Mutations in a helical minibinder against a streptococcal peptidase

A tryptophan, the only one in the target sequence, lay at one end of the site examined here. The target was a peptidase from Streptococcus, possibly a single domain of it, and the site was a largely helical surface of leucines and aromatic residues bordered by polar side chains. All structures and binding effects described here were computed, and none was measured.

Target sequence: MSGGKVSYDSGQHEALESELKNIGDNFDNLISEYQRLQSSVDSHLEGNAATALTTELSSLLSKLQIEKDNWSTVIKNANTVEALIKAADKKSQEVVEGNKSKK

Starting binder, 79 residues: MLKIEYRDRMEKILLRAMRVIALIVRLIKEAGIKPSEEFKEAFNNAIKLIRKLVKYTSDPEFAKKAEEKLDRISELMKQ

The binder presented two helices. The first ran from the target's Trp71 past its Leu60 to its Leu53, and the second returned along the target's Leu37, Leu30 and Ile23. Each new design was made from, and compared with, the best one so far, called the working design.

Ala17Ile, in the binder's first helix, was predicted to be strongly deleterious. The alanine had nestled against the target's Tyr34 and Leu60, with a hydrogen bond from its backbone to Tyr34. The variant could not be placed reliably on the target, and a plausible reading was that this close approach left no room for a larger side chain.

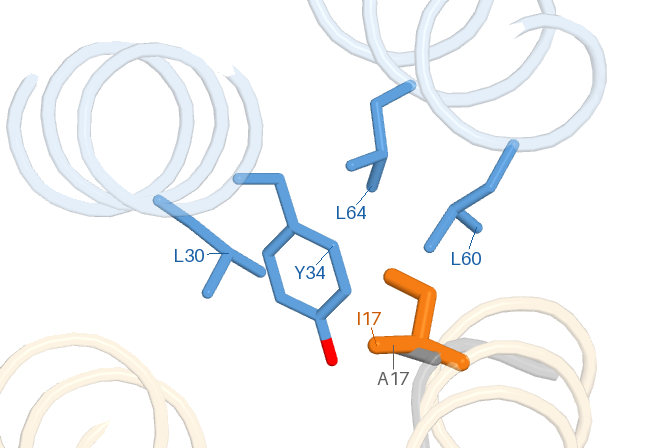
Ala17Ile, laid onto the earlier pose near the target's Leu30, Tyr34, Leu60 and Leu64, with the old side chain gray, the new one orange and target residues blue. These views use one predicted model apiece and draw its polar contacts as dashes; the description keeps to bonds found in a majority of the models.

With Phe39Tyr and Asn45Ile together in the second helix, the modelled interface deteriorated sharply. Phe39 had rested against the target's Leu37 and Ser40, while Asn45 had formed a hydrogen bond to the target's Glu33. Isoleucine cannot supply that side-chain bond, and tyrosine added a hydroxyl that might have been awkward to accommodate. No dependable pose emerged, and either mutation could have been responsible.

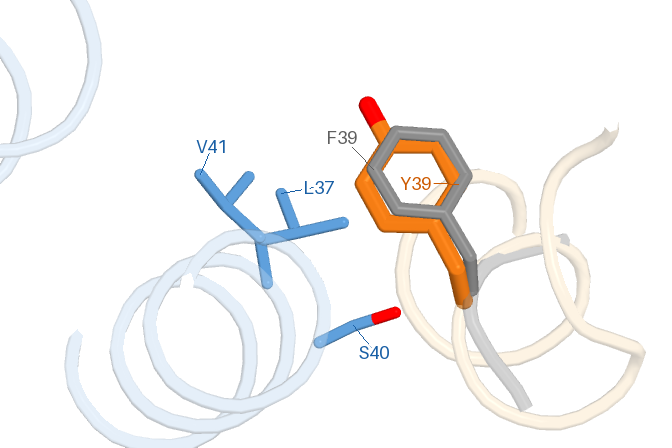
Phe39Tyr, laid onto the earlier pose beside the target's Leu37, Ser40 and Val41.

The pair Arg7Tyr and Phe39Met was predicted to be beneficial. Arg7, in the first helix, had made no lasting contact, whereas the tyrosine lay against the target's Trp71. Met39 kept the contact with the target's Ser40 but gave up Leu37, and the binder's Ile13, Val20 and Ile24 gained contacts with the target's Leu60, Tyr34 and Val41, respectively. Covering the tryptophan with an aromatic ring was chemically reasonable, although the credit could not be divided between the mutations. Both entered the working design.

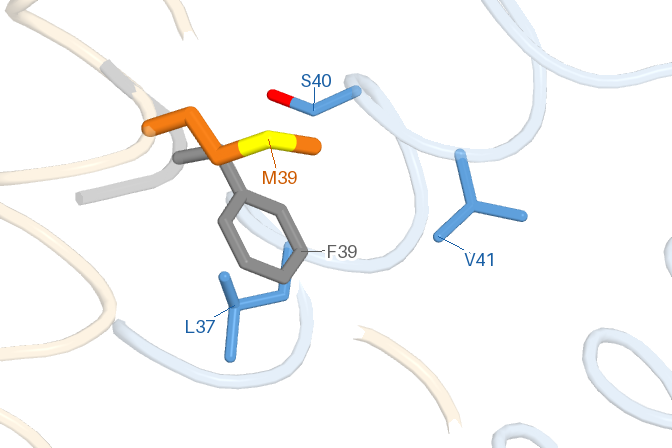
Phe39Met beside the target's Leu37, Ser40 and Val41.

Combining Arg16Tyr with Asn45Leu made the modelled interface much worse. In the first helix, Arg16 had formed a salt bridge with the target's Glu56 and a hydrogen bond with Ser59, while lying against Leu60 and the similarly charged Lys63. Tyrosine removed the charge, and leucine removed the amide with which Asn45 had bonded to the target's Glu33. The binder's position became uncertain, and the effects of the two mutations could not be separated.

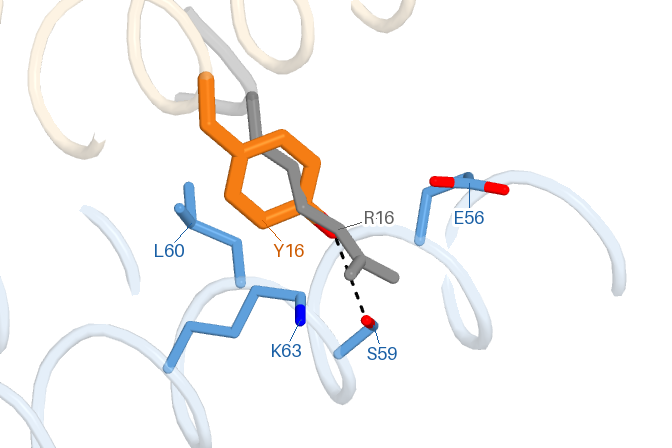
Arg16Tyr among the target's Glu56, Ser59, Leu60 and Lys63.

For Leu27Asp, late in the first helix, the prediction was strongly deleterious. The leucine had covered the target's Ala49 and Leu53, neither of which offers a polar side chain to a carboxylate. No trustworthy pose was obtained, probably because a charge had replaced hydrophobic packing.

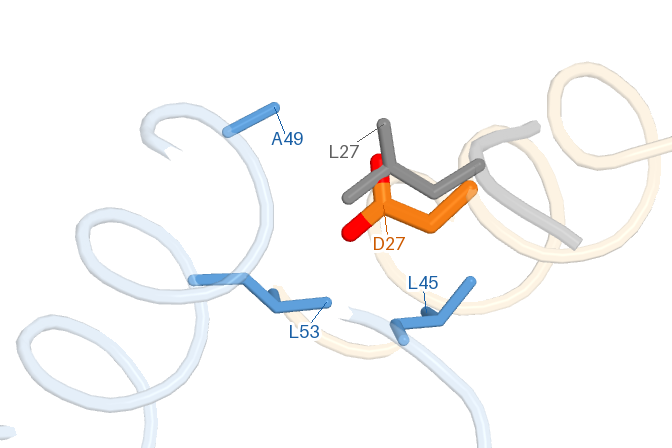
Leu27Asp, laid onto the earlier pose near the target's Leu45, Ala49 and Leu53.

The modelled interface deteriorated with Leu53Asp in the binder's second helix. This leucine had bridged the target's Ile23, Asn26 and Phe27. Aspartate retained only Asn26, to which it formed a hydrogen bond, as did the backbone of the binder's Leu49, and the binder's Ile50 lost touch with the target's Leu30. The new polar bonds apparently did not repay the lost hydrophobic contacts.

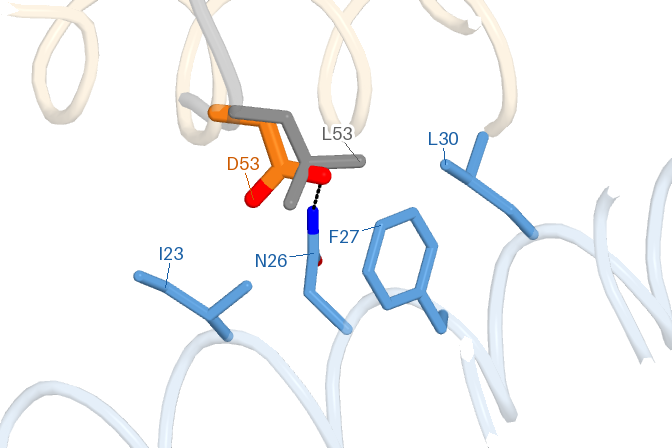
Leu53Asp facing the target's Ile23, Asn26, Phe27 and Leu30.

Glu38Asp and Met39Ile, neighbours in the second helix, were together predicted to be highly deleterious. Glu38 had formed a salt bridge with the target's Arg36, and Met39 had touched its Ser40. Aspartate has a shorter reach than glutamate, and isoleucine is less flexible than methionine. Either difference might have mattered, but the variant lacked a reliable pose in which to check.

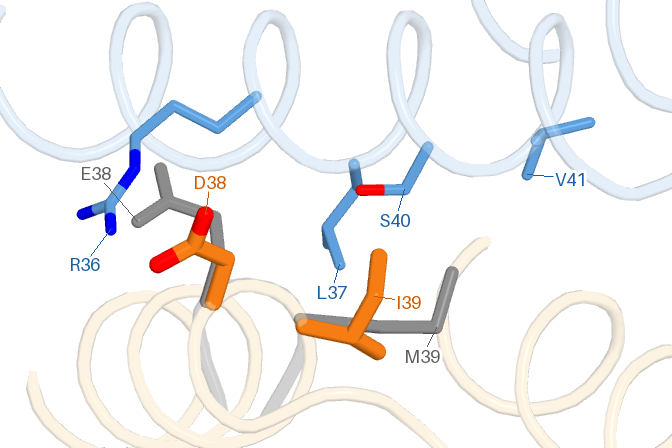
Met39Ile and Glu38Asp, laid onto the earlier pose by the target's Arg36, Leu37, Ser40 and Val41.

Ile21Phe caused a large deterioration in the modelled interface. The isoleucine, a turn beyond Ala17 in the first helix, had packed against the target's Leu37. With phenylalanine the complex could not be modelled with confidence. Both side chains are hydrophobic, so the size and rigidity of the ring were the likelier problem.

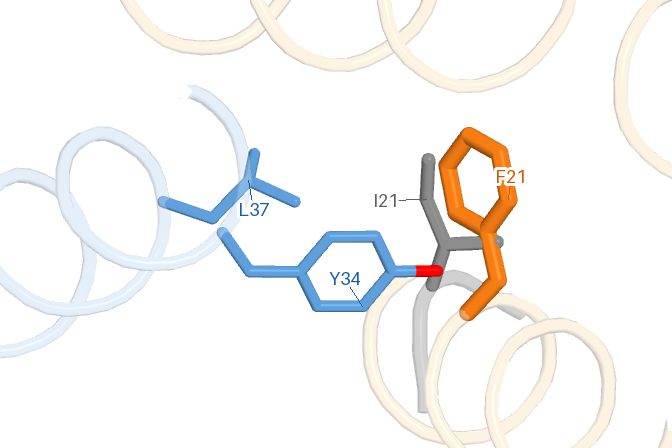
Ile21Phe next to the target's Tyr34 and Leu37.

With Ala42Pro, the modelled interface improved. Proline touched the target's Arg36 and Leu37, just as alanine had. The binder's Met39 moved from the target's Ser40 to His44, and the binder's Ala17 gained packing against the target's Tyr34. Proline often disrupts helices, but here, early in the second helix, it may have favoured a useful local shape, although the contacts did not establish this. The mutation was carried forward.

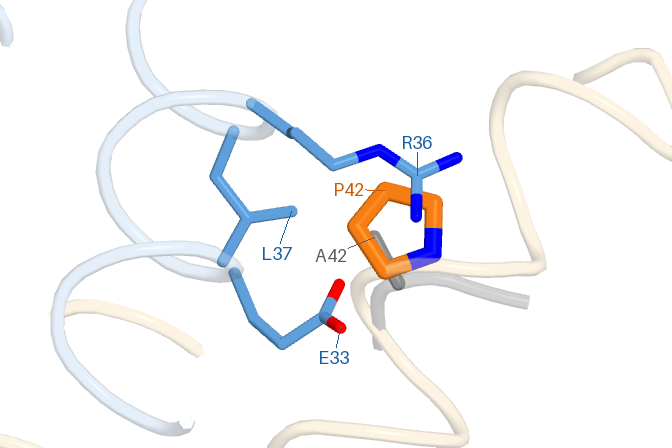
Ala42Pro alongside the target's Glu33, Arg36 and Leu37.

Leu53Ile was predicted to be severely deleterious. The binder's new isoleucine still met the target's Asn26 and Phe27 but no longer reached Ile23. Aspartate had also lost Ile23, which suggested that leucine's reach mattered. Branching nearer the backbone may have spoiled the fit further, though the contacts alone did not explain the size of the effect.

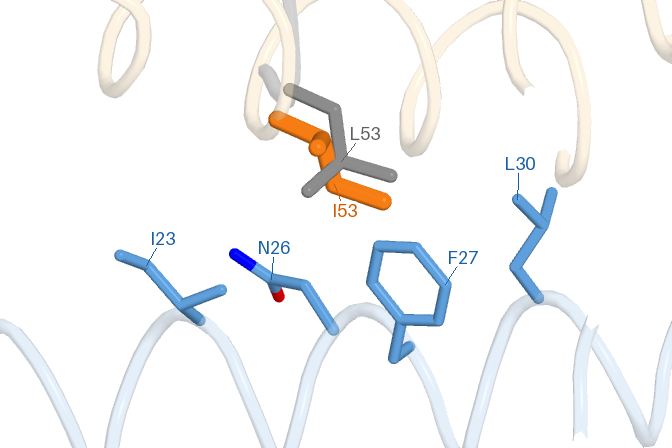
Leu53Ile facing the target's Ile23, Asn26, Phe27 and Leu30.

One turn earlier in the second helix, Leu49Ile was predicted to be beneficial. Both residues lay against the target's Asn26, Asn29 and Leu30, so the contacts offered no explanation, and a subtly better fit could only be inferred. The same exchange of isomers thus had opposite predicted effects at neighbouring sites. Ile49 joined the working design.

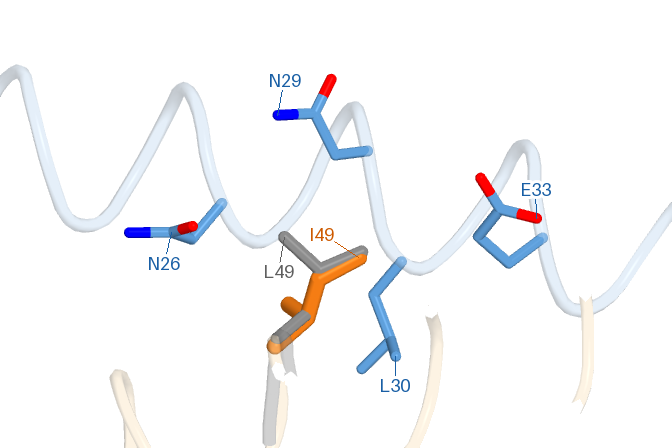
Leu49Ile against the target's Asn26, Asn29, Leu30 and Glu33.

Ala31Gln, at the end of the first helix, left the modelled interface about as good as before. Alanine had only grazed the target's Leu45, whereas glutamine lay against it and hydrogen-bonded to the backbone of the target's Glu46. Other contacts were traded: the binder's Leu27 exchanged the target's Leu53 for Ala50, and the binder's Ile21 exchanged the target's Leu37 for Tyr34. Gains and losses seemed to cancel, and the mutation was not kept.

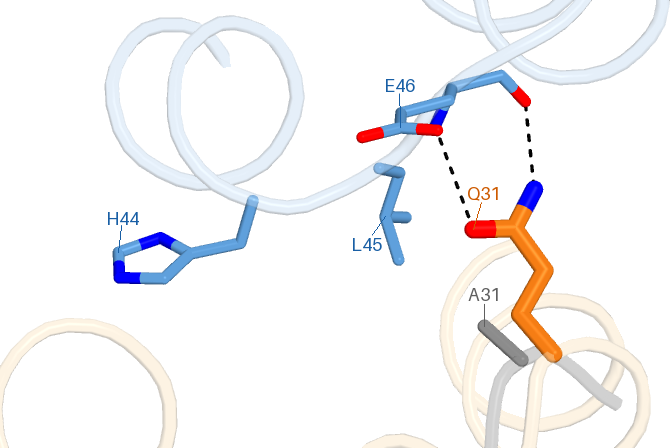
Ala31Gln near the target's His44, Leu45 and Glu46.

The charge reversal Arg16Glu was predicted to be neutral. It removed the bonds to the target's Glu56 and Ser59, but also the positive charge beside the target's Lys63, and the glutamate merely brushed Leu60 and Lys63. Relief of repulsion may have offset the lost bonds. Arginine stayed in the working design but appeared dispensable, which suggested that the earlier Arg16Tyr and Asn45Leu result arose from the bulky ring or from the change at position 45.

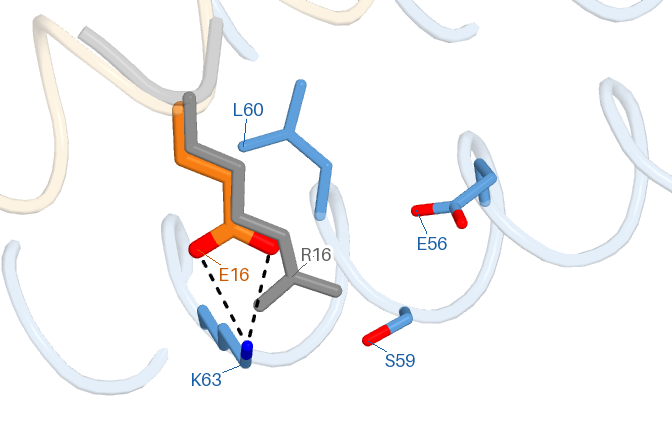
Arg16Glu among the target's Glu56, Ser59, Leu60 and Lys63.

Under Ile50Asp, in the second helix, the modelled interface deteriorated greatly. Isoleucine had packed against the target's Leu30, while aspartate instead formed a hydrogen bond to the target's Tyr34. Distant contacts changed too, with the binder's Tyr6, Tyr7 and Ile13 losing the target's Val74, Trp71 and Leu60, respectively. A single hydrogen bond was probably poor compensation for placing a charge in hydrophobic surroundings.

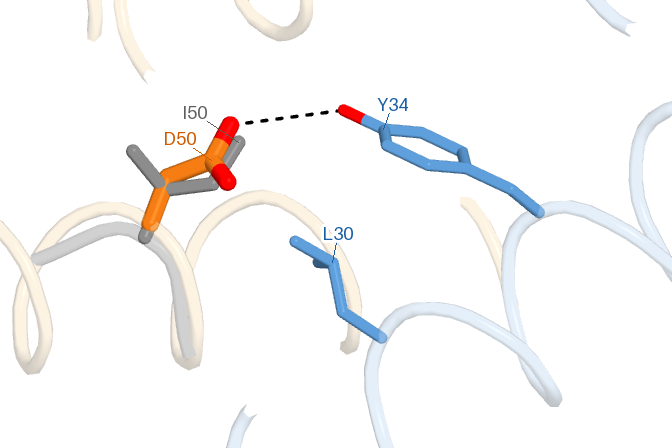
Ile50Asp by the target's Leu30 and Tyr34.

Ala17Tyr was predicted to be strongly deleterious. The tyrosine kept the backbone hydrogen bond and packing with the target's Tyr34 and reached Phe27, Leu30 and Leu64, but it left Leu60 and the binder shifted. The binder's Tyr7 parted from the target's Trp71, and its Ile13 from the target's Leu60 and Lys63. As with isoleucine, the extra bulk appeared incompatible with the original seating, despite the new contacts.

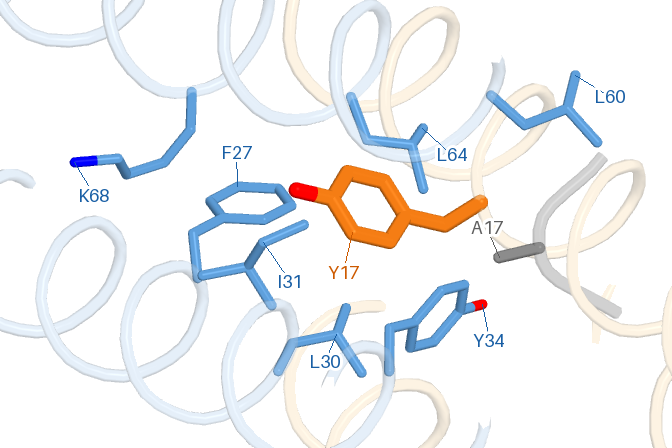
Ala17Tyr surrounded by target residues including Phe27, Leu30, Tyr34, Leu60 and Leu64.

Leu14Glu, in the first helix, worsened the modelled interface. Neither side chain touched the target consistently, so the effect was presumably indirect. Among several rearrangements, the binder's Ile13, Ala17 and Ile21 lost packing with the target's Phe27, Tyr34 and Leu37, respectively. The leucine may have helped to support the helix in its bound position.

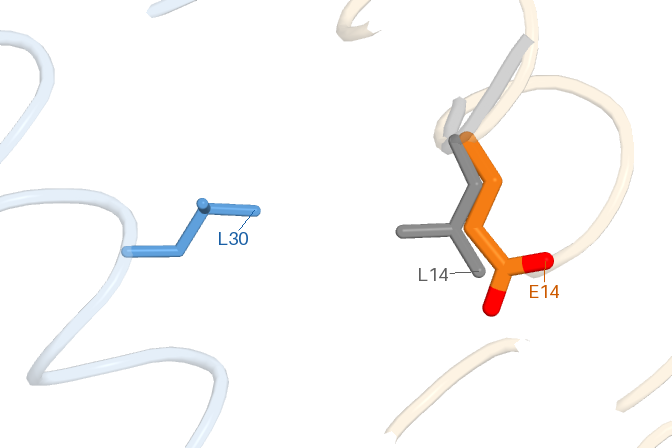
Leu14Glu near the target's Leu30.

Glu41Asp with Leu53Tyr, both in the binder's second helix, brought a large deterioration in the modelled interface. Asp41 preserved the salt bridge with the target's Arg36. Tyr53 hydrogen-bonded to the target's backbone at Ile23 and Phe27 and lay against Ile23 and Asn26, but lost the packing with Phe27, while the binder's Tyr7 lost the target's Trp71. The other results at position 53 made the tyrosine the likelier cause, although it was not tested alone.

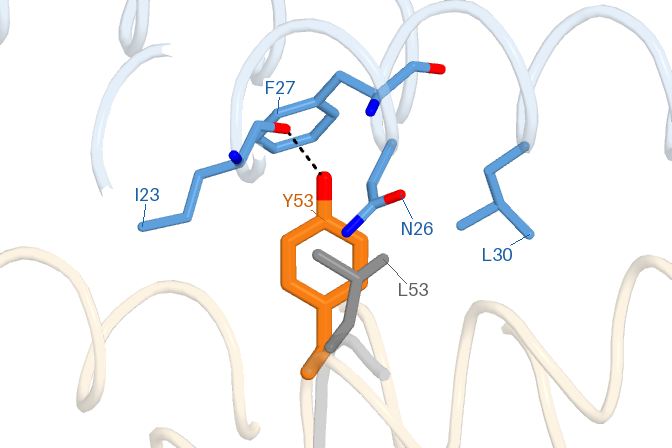
Leu53Tyr facing the target's Ile23, Asn26, Phe27 and Leu30.

The best design overall carried Arg7Tyr, Phe39Met, Ala42Pro and Leu49Ile. Its interface was modelled with confidence and was predicted to be far better than that of the starting binder.

Final binder: MLKIEYYDRMEKILLRAMRVIALIVRLIKEAGIKPSEEMKEPFNNAIKIIRKLVKYTSDPEFAKKAEEKLDRISELMKQ

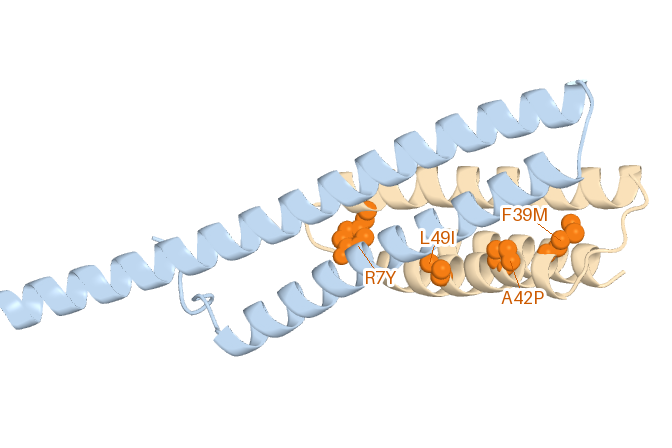
The whole final complex, with the target pale blue, the binder pale orange and side chains that differ from the start shown as orange spheres.

Overall, the predictions favoured a closely fitted hydrophobic face. On the binder's first helix, this meant a small residue at 17 against the target's Tyr34 and Leu60, aliphatic side chains at 21 and 27 against the target's Leu37 and Leu53, and leucine behind the interface at 14. The binder's Tyr6, Tyr7 and Met10 covered the target's Trp71, and its Ile13, Val20 and Ile24 continued the hydrophobic strip, although none of these was varied alone.

On the second helix, the predictions favoured proline at 42, isoleucines at 49 and 50 over the target's Leu30, and leucine specifically at 53 across the target's Ile23 and Phe27. Methionine at 39 and asparagine at 45 were supported only by paired mutations, while positions 16 and 31 each tolerated an alternative polar residue. The changes to avoid were added bulk at 17 and 21, acidic residues at 14, 27, 50 and 53, and hydrogen bonds gained at the expense of hydrophobic packing.